Tuning a minibinder against a SnoaL-like protein

Let's begin with the surface to be covered. Our target is a SnoaL-like domain-containing protein from an Actinomycetes bacterium. At the site, helices and a proline-rich loop present a patch of leucines and phenylalanines, with charged side chains alongside.

Here is the target: MTAEFSAVEAARECLDMIQAFDIAGAAGRFAPEGVLELPMRPEPLPRQLRGADIEKFMRLLPKLFARLDFVERRYHQSTTPTSAVVEYRGDAVTHTGKPYLNTYIGVFEFDDQGRVLLWREYFDPLVLQQTFAD

And here is our starting minibinder, 69 residues long: MEGFGIPPELVRELEKKFELLVKDGELWLRVRDGDLSVDVEVSGSDEFEVAFLIFMGKLKLRRERRRRQ

Structure prediction before any mutation:
């Protein structure tokens, strides 16, 4: 990468793509060996996704949510230039009109070409369960 | 001919763990919690959609058990 890379800007672009339901774009940011991790997901939901499974999984989002906004974003640049952490809140609504208001921390790691090696997202699994119990 | 729009390998994996049923030309999966069950339609779904449907089914059964207690 000959231009100065910003891990914070790359993370912002990933969140923007998901918010826009640009699933192909968001999944396309991953390196071939990249991992999407979701450590707080309850069984039987998957907690790690790789390769083609990343896009396939992400395509669930527009099927669940009519709108998915990421608001109140706070970006933290790591001492490692290719890593960033983002705190954000979800302001989403399901297709049945139910609000889904979660809180998140996203850890991002990028390779030398600016592609995602790791996107690890933490969230409140009780909020997820409460939203979809109905 | 393929009927349900779901990968055959996924059907084979699901049959190992769950009861599958055909109702009105659609494929359904029975989610159980003890003596309680709920059927969720899985036609046209990939493995991640099925996982989410099972998750939602389990939540419904937990609510039902709590109401019966």
């Amino acid at each position: 990468m000959t231009a100065e890379f910003s891990a914070v800007e790359a993370a912002r672009e990933c969140l923007d793509m998901i918010q826009a339901f640009d699933i192909a774009g968001a999944a396309g940011r991953f390196a071939p060996e990249g991992v999407l991790e979701l450590p707080m997901r309850p069984e039987p939901l998957p907690r790690q996704l790789r390769g083609a499974d990343i896009e396939k999984f992400m395509r669930l989002l527009p099927k669940l949510f009519a709108r998915l906004d990421f608001v109140e974003r706070r970006y933290h640049q790591s001492t490692t230039p290719t890593s960033a952490v983002v705190e954000y809140r979800g302001d989403a609504v399901t297709h049945t009109g139910k609000p889904y208001l979660n809180t998140y921390i996203g850890v991002f790691e990028f390779d030398d070409q600016g592609r995602v090696l790791l996107w690890r997202e933490y969230f409140d699994p009780l909020v997820l369960q409460q939203t979809f119990a109905d | 001919m393929e009927g349900f729009g779901i990968p055959p390998e996924l059907v084979r994996e699901l049959e190992k763990k769950f009861e599958l049923l055909v109702k009105d030309g659609e494929l359904w999966l029975r989610v159980r919690d003890g003596d309680l069950s709920v059927d969720v339609e899985v036609s046209g779904s990939d493995e991640f959609e099925v996982a989410f449907l099972i998750f939602m089914g389990k939540l419904k059964l937990r609510r039902e058990r709590r109401r019966r207690q």

Every structure we discuss is modeled, and every effect on binding is a prediction from those models, not a measurement.

The binder meets the target mainly through its second helix, where Phe48, Phe52, Ile54, Phe55, Met56 and Leu59 form a nonpolar face. Its Glu47, Glu49 and Arg63 make salt bridges to target Lys56, Lys63 and Asp134, respectively. Each round mutates the best design so far, which we call the parent sequence, and is judged against it.

Round one is E47Y, and it is predicted to be harmful. The binder's Glu47 pairs with target Lys56, although it also sits near the like charge of target Asp53. Tyrosine finds no lasting partner, and binder Asp46 loses touch with Lys56 too. Giving up contact with this polar patch may be the cost. We keep the starting sequence.

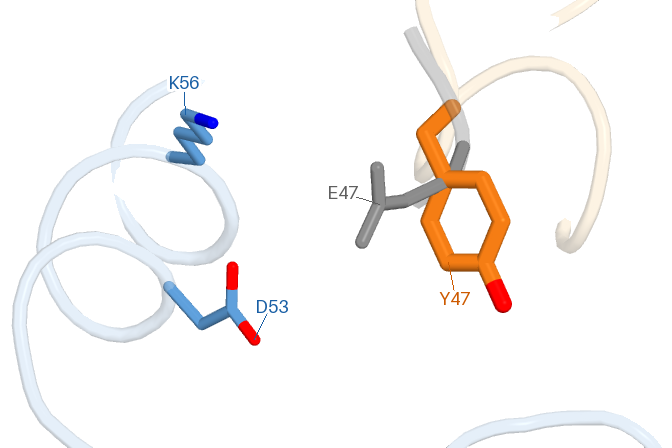
E47Y is shown beside target Asp53 and Lys56, with the old side chain gray, the new one orange and target residues blue. Only one of the repeated predictions is pictured each time, with dashes for its possible hydrogen bonds; the text follows the consensus of the predictions, so the two can differ.

Round two, F48I, comes out ahead in the prediction. The binder's phenylalanine rests against target Pro46, Leu49, Asp53, Lys56 and Phe57; isoleucine keeps only Asp53, Lys56 and Phe57. Elsewhere, binder Glu49 loses its packing against target Lys63, and binder Arg63 its hydrogen bond to the backbone of target Ala133. Lost contacts hardly explain a gain, though a compact, branched side chain may fit more comfortably than a ring. This becomes the parent sequence.

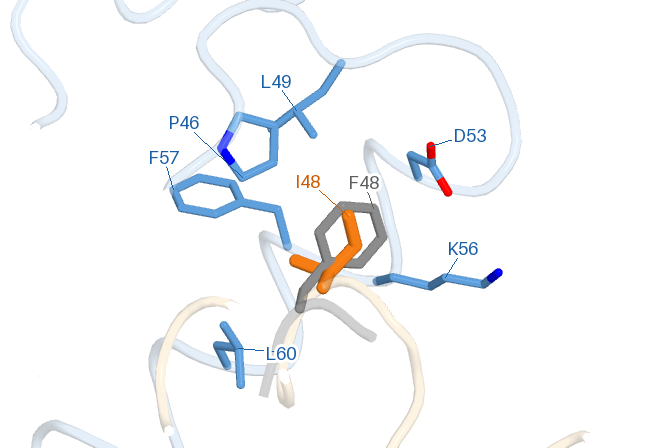
F48I is shown among target Pro46, Leu49, Asp53, Lys56 and Phe57.

Round three combines E47Y, I48D and F55M, for a large predicted loss. The model cannot place the binder reliably, so there are no new contacts to read. In the parent sequence, Phe55 nestles among target Pro42, Leu45, Leu128 and Gln129, and Ile48 lies against target Asp53. An aspartate at 48 could be repelled, but we cannot separate the three mutations.

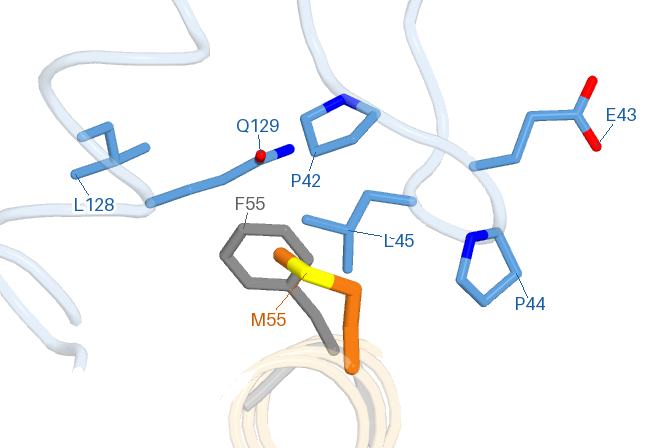
F55M is shown with target Pro42, Leu45, Leu128 and Gln129.

Round four brings I48R, F55Y and L59M, which the calculation strongly disfavors. No dependable binding arrangement emerges. All three alter the nonpolar face, including Leu59, which ordinarily meets target Gln129, Phe132 and Ala133. Burying a new charge and a hydroxyl could be expensive.

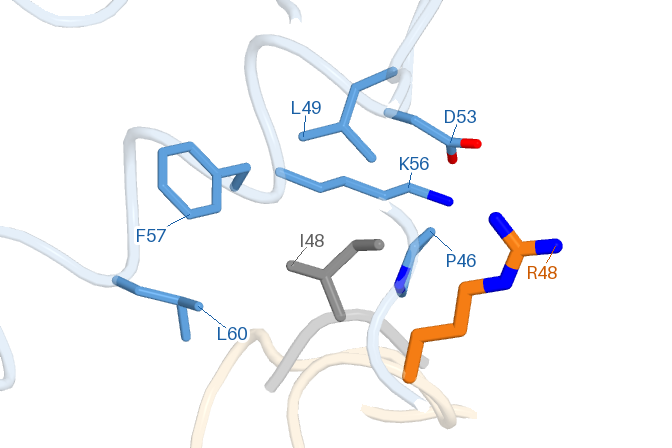
I48R is shown near target Asp53, Lys56 and Phe57.

In round five, E47N alone is predicted to weaken binding greatly. Asparagine removes the repulsion from target Asp53 along with the salt bridge to Lys56, and the binder's placement becomes uncertain. The old contacts do not explain so large an effect.

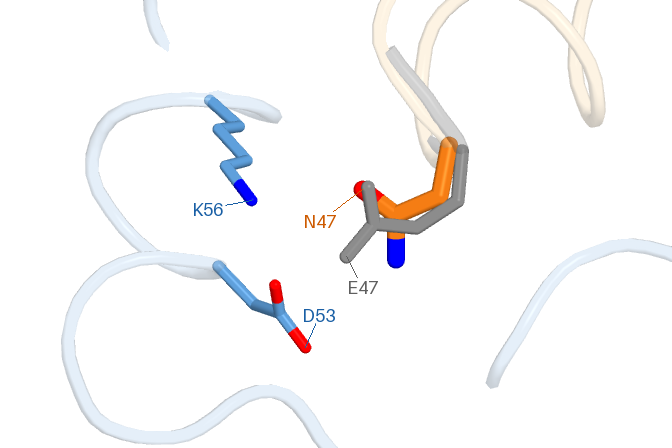
E47N is laid onto the earlier design's pose beside target Asp53 and Lys56.

Round six, K16R, is predicted to be harmless, with no real gain. Neither lysine nor arginine at this spot in the binder's first helix keeps contact with the target. The parent sequence stays.

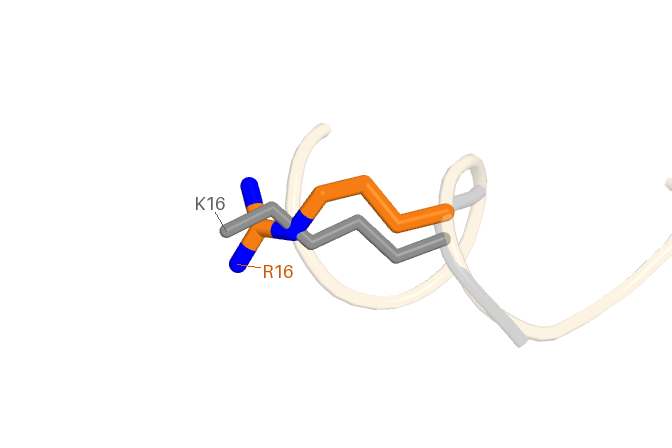
K16R is shown with no target residue close enough to draw.

Round seven is I48A, and it falls far behind in the prediction, without a settled docking position. Alanine's methyl group probably cannot fill the space that isoleucine occupies against target Asp53, Lys56 and Phe57. So going smaller than phenylalanine has its limit.

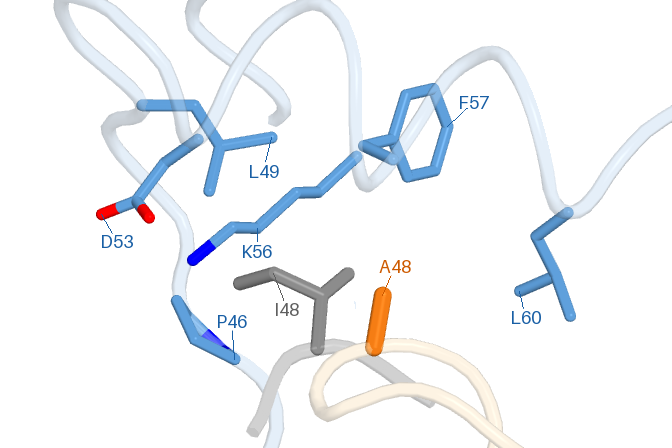
I48A is shown among target Leu49, Asp53, Lys56 and Phe57.

With K60E, round eight gives a large predicted loss and an uncertain complex. The binder's Lys60 only grazes target Ala133, so direct contact explains little. Reversing the charge might bring repulsion from the neighboring target Asp134, or disturb the binder itself, but that is conjecture.

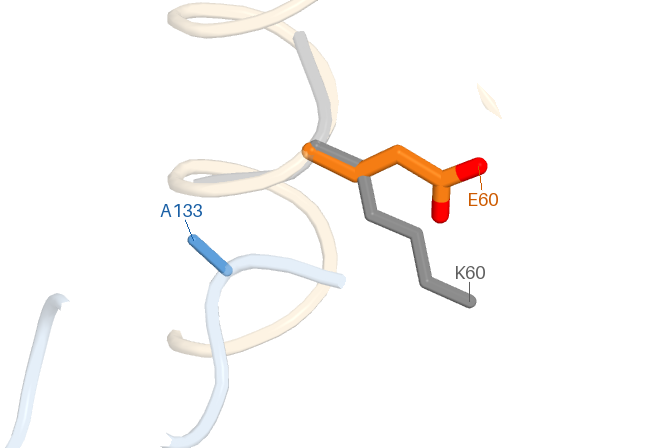
K60E is laid onto the earlier design's pose near target Ala133.

Round nine joins E47K, F55V and R63K, and is predicted to be very harmful. With no reliable geometry, we reason from the parent sequence. Lysine at 47 would face target Lys56, valine would shrink the nonpolar bulk at 55, and lysine at 63 would alter the pairing with target Asp134. Any of these could contribute.

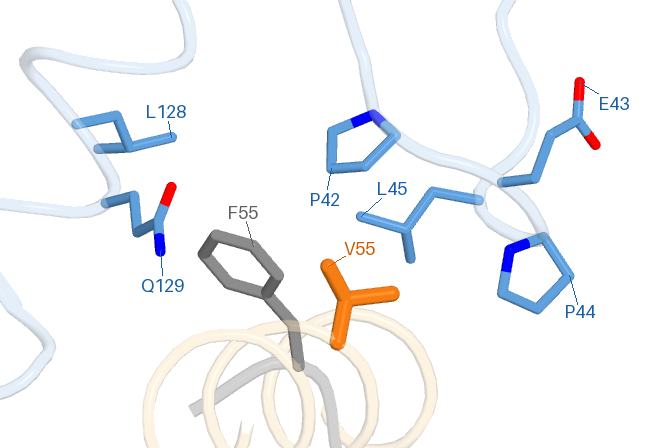
F55V is shown with target Pro42, Leu45, Leu128 and Gln129.

In round ten, G5K, I48V and M56K come out about level in the prediction. Binder position 5, in a loop, has no lasting target contact either way. Valine keeps isoleucine's partners, target Asp53, Lys56 and Phe57. The binder's new Lys56 leans on target Phe132 as methionine does, presumably through the hydrocarbon part of its side chain. The set appears tolerated but is not carried forward.

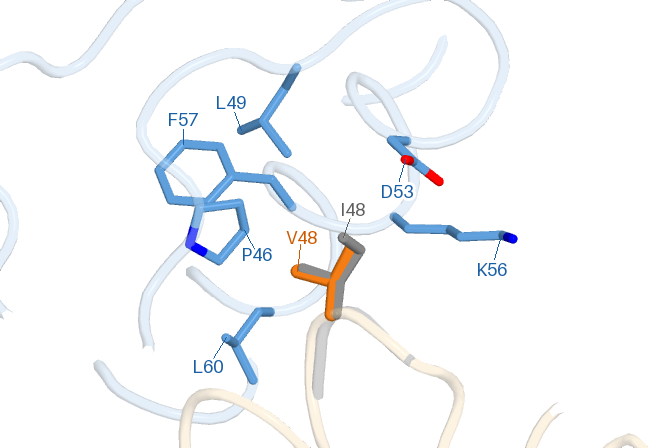
I48V is shown beside target Asp53, Lys56 and Phe57.

Round eleven tries I48G, A51Y and R63Y, a combination heavily disfavored by the calculation. The docking is unresolved. Glycine removes the side chain at 48 and tends to loosen helices. Tyrosine may be crowded where binder Ala51 just brushes target Pro44, Leu45 and Pro46, and at 63 it cannot form the salt bridge to target Asp134.

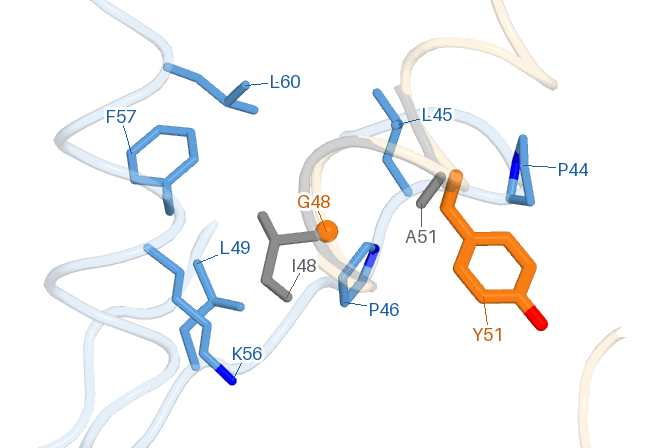
I48G and A51Y are laid onto the earlier design's pose near target Pro44, Leu45, Pro46 and Phe57.

For round twelve, I48E, E49Q and F52I are predicted to weaken binding sharply, leaving no trustworthy complex. The set puts an acid near target Asp53 and removes the charge that pairs with target Lys63. It also takes away the ring that binder Phe52 sets against target Leu45, Leu64 and Phe132. We cannot apportion the loss.

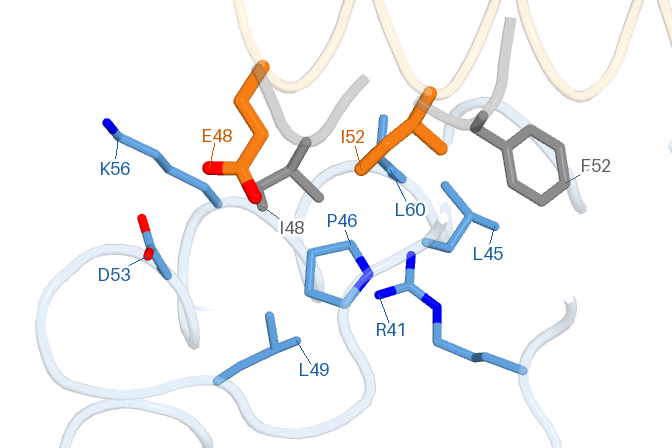
I48E and F52I are shown with target Leu45, Asp53, Lys56 and Leu60.

Round thirteen, F55A, is a predicted loss. Alanine still reaches target Leu45 but gives up Pro42, Leu128 and Gln129. The effects spread: binder Glu47 leaves target Asp53 and Lys56, and binder Ile54 leaves target Pro44, while binder Leu59 and Lys60 settle against target Pro42 and Ala133, respectively. The ring may therefore help seat the whole helix. Our parent sequence still carries only F48I.

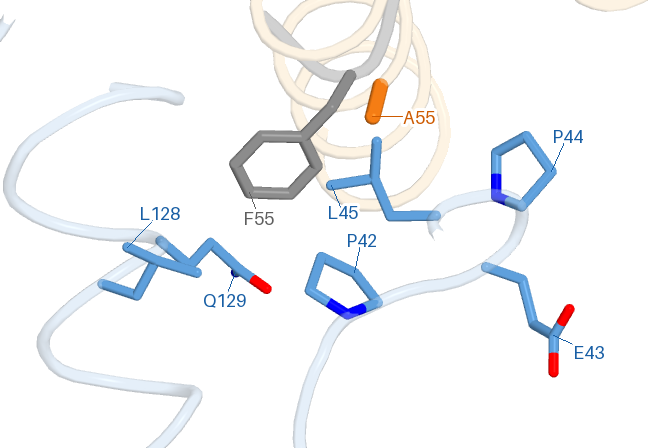
F55A is shown among target Pro42, Pro44, Leu45, Leu128 and Gln129.

Round fourteen combines E47K, A51D and F55L, and comes out far behind in the prediction. The binder has no well-defined placement. Possible causes include like charges meeting at target Lys56, an acid beside the target's nonpolar Pro44 to Pro46 stretch, and leucine filling less room than binder Phe55.

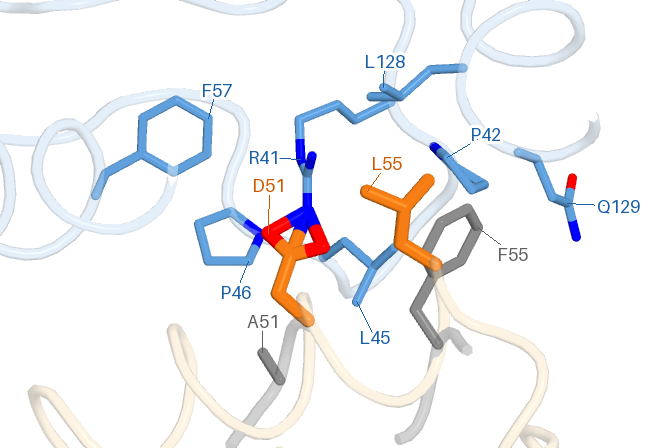
F55L and A51D are shown near target Pro42, Leu45, Pro46 and Leu128.

Round fifteen combines E19P, E47N and K58Y, and is predicted to strengthen binding. Binder Asn47 now hydrogen bonds to target Asp53 and Lys56, replacing glutamate's mixture of attraction and repulsion. An amide suits such a spot because it can both donate and accept. Binder Tyr58 lightly touches target Pro44, where lysine has no steady partner, and loop position 19 stays out of contact. Binder Arg63 regains its hydrogen bond to the backbone of target Ala133, while binder Glu49 loses contact with target Leu60.

Recall that E47N alone is a large predicted loss. Its effect seems to depend on one or both companions, in a way the contacts do not explain, so the credit belongs to the set. All three mutations enter the parent sequence.

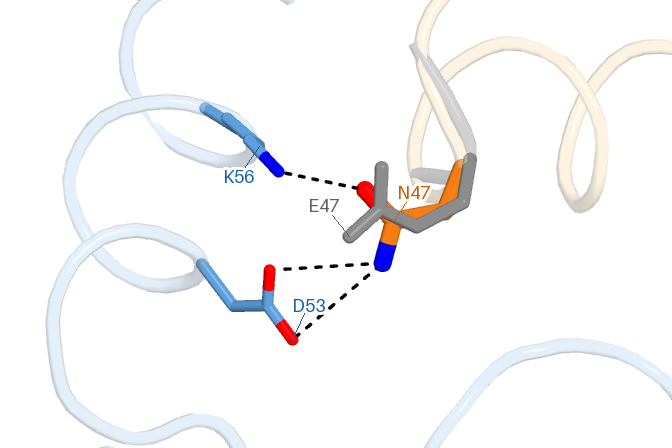
E47N is shown beside target Asp53 and Lys56.

Round sixteen, I54F, is predicted to be very harmful. Binder Ile54 rests on target Pro44, and with phenylalanine there the model finds no convincing fit. Aromatic rings often stack well on proline, but this one may be too bulky for the space.

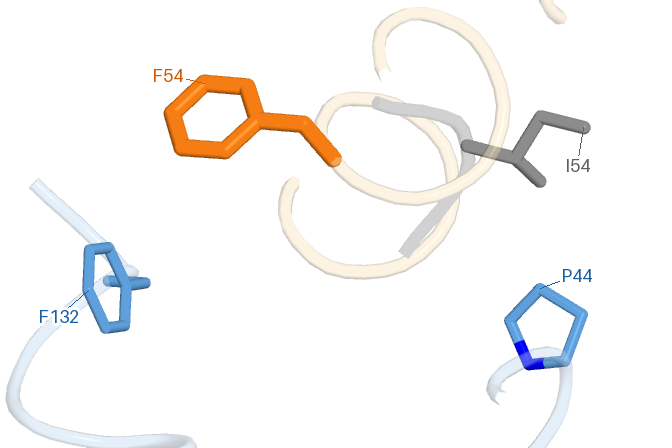
I54F is laid onto the earlier design's pose near target Pro44 and Phe132.

In round seventeen, F55N, Y58F and R63K produce a large predicted loss, and the binding geometry is in doubt. A small polar residue replacing binder Phe55 against target Leu45 and Leu128 is a plausible cause, given F55A. Still, the changes beside target Pro44, Ala133 and Asp134 could matter too.

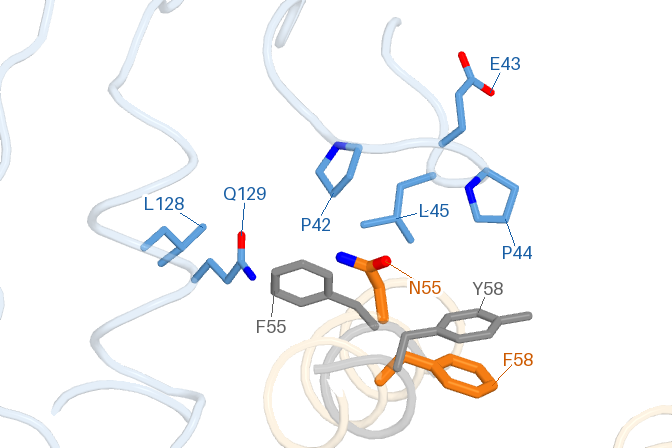
F55N and Y58F are shown with target Pro42, Pro44, Leu45 and Leu128.

Round eighteen brings N47E, I48E and F52L, strongly disfavored by the calculation. We get no reliable view of the interface. Adjacent glutamates would approach target Asp53, and leucine may cover target Leu45, Leu60, Leu64 and Phe132 less well than binder Phe52 does.

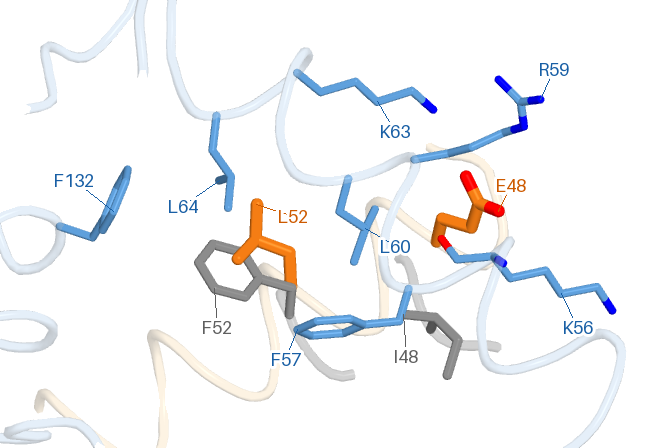
I48E and F52L are shown near target Lys56, Phe57, Leu60, Leu64 and Phe132.

Round nineteen, with F52Y, R62Y and R63K, lands far behind in the prediction, its placement uncertain. Tyrosine at 52 would bring a hydroxyl into nonpolar surroundings. The other mutations replace binder arginines that hydrogen bond to the target, Arg62 to Gln129 and Arg63 to the Ala133 backbone. No one cause is isolated, and the parent sequence stands.

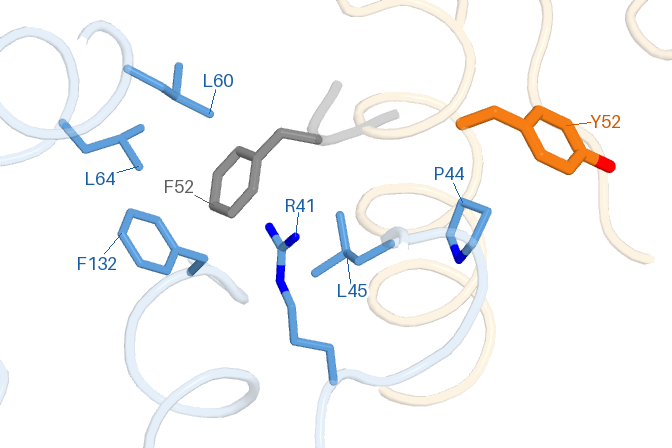
F52Y is laid onto the earlier design's pose among target Leu45, Leu60, Leu64 and Phe132.

The best design, then, comes from round fifteen and carries E19P, E47N, F48I and K58Y. It comes out far ahead of the start in the prediction, with a confidently modeled interface.

Here is its sequence: MEGFGIPPELVRELEKKFPLLVKDGELWLRVRDGDLSVDVEVSGSDNIEVAFLIFMGYLKLRRERRRRQ

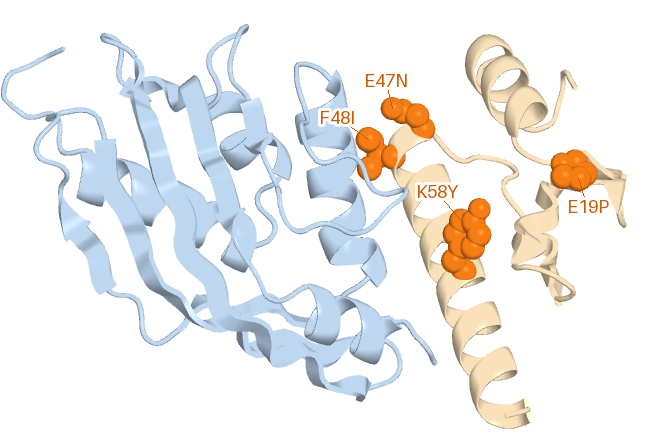
The whole final complex is shown with the target pale blue, the binder pale orange and side chains that differ from the start as orange spheres.

So what does this target want? The predictions favor a helix with a closely fitted nonpolar face. At binder position 48 they favor a medium, branched side chain: isoleucine, with valine tolerated in one combination. They favor keeping Phe55 against target Pro42, Leu45 and Leu128, and Ile54 on target Pro44. Binder Phe52, Met56 and Leu59 complete the face around target Phe132, although none is tested alone, and lysine appears acceptable at 56.

Around that face, the favored design supplies polar partners: binder Asn47 for target Asp53 and Lys56, Glu49 for target Lys63, Arg62 for target Gln129, and Arg63 for target Ala133 and Asp134. Asn47 is favored here only in the company of Pro19 and Tyr58.

The predictions argue against alanine at binder position 48 or 55, phenylalanine at 54, tyrosine at 47 and glutamate at 60. With less certainty, because the mutations come in groups, they also argue against charge at 48, bulk or charge at 51, and replacing the phenylalanine at 52.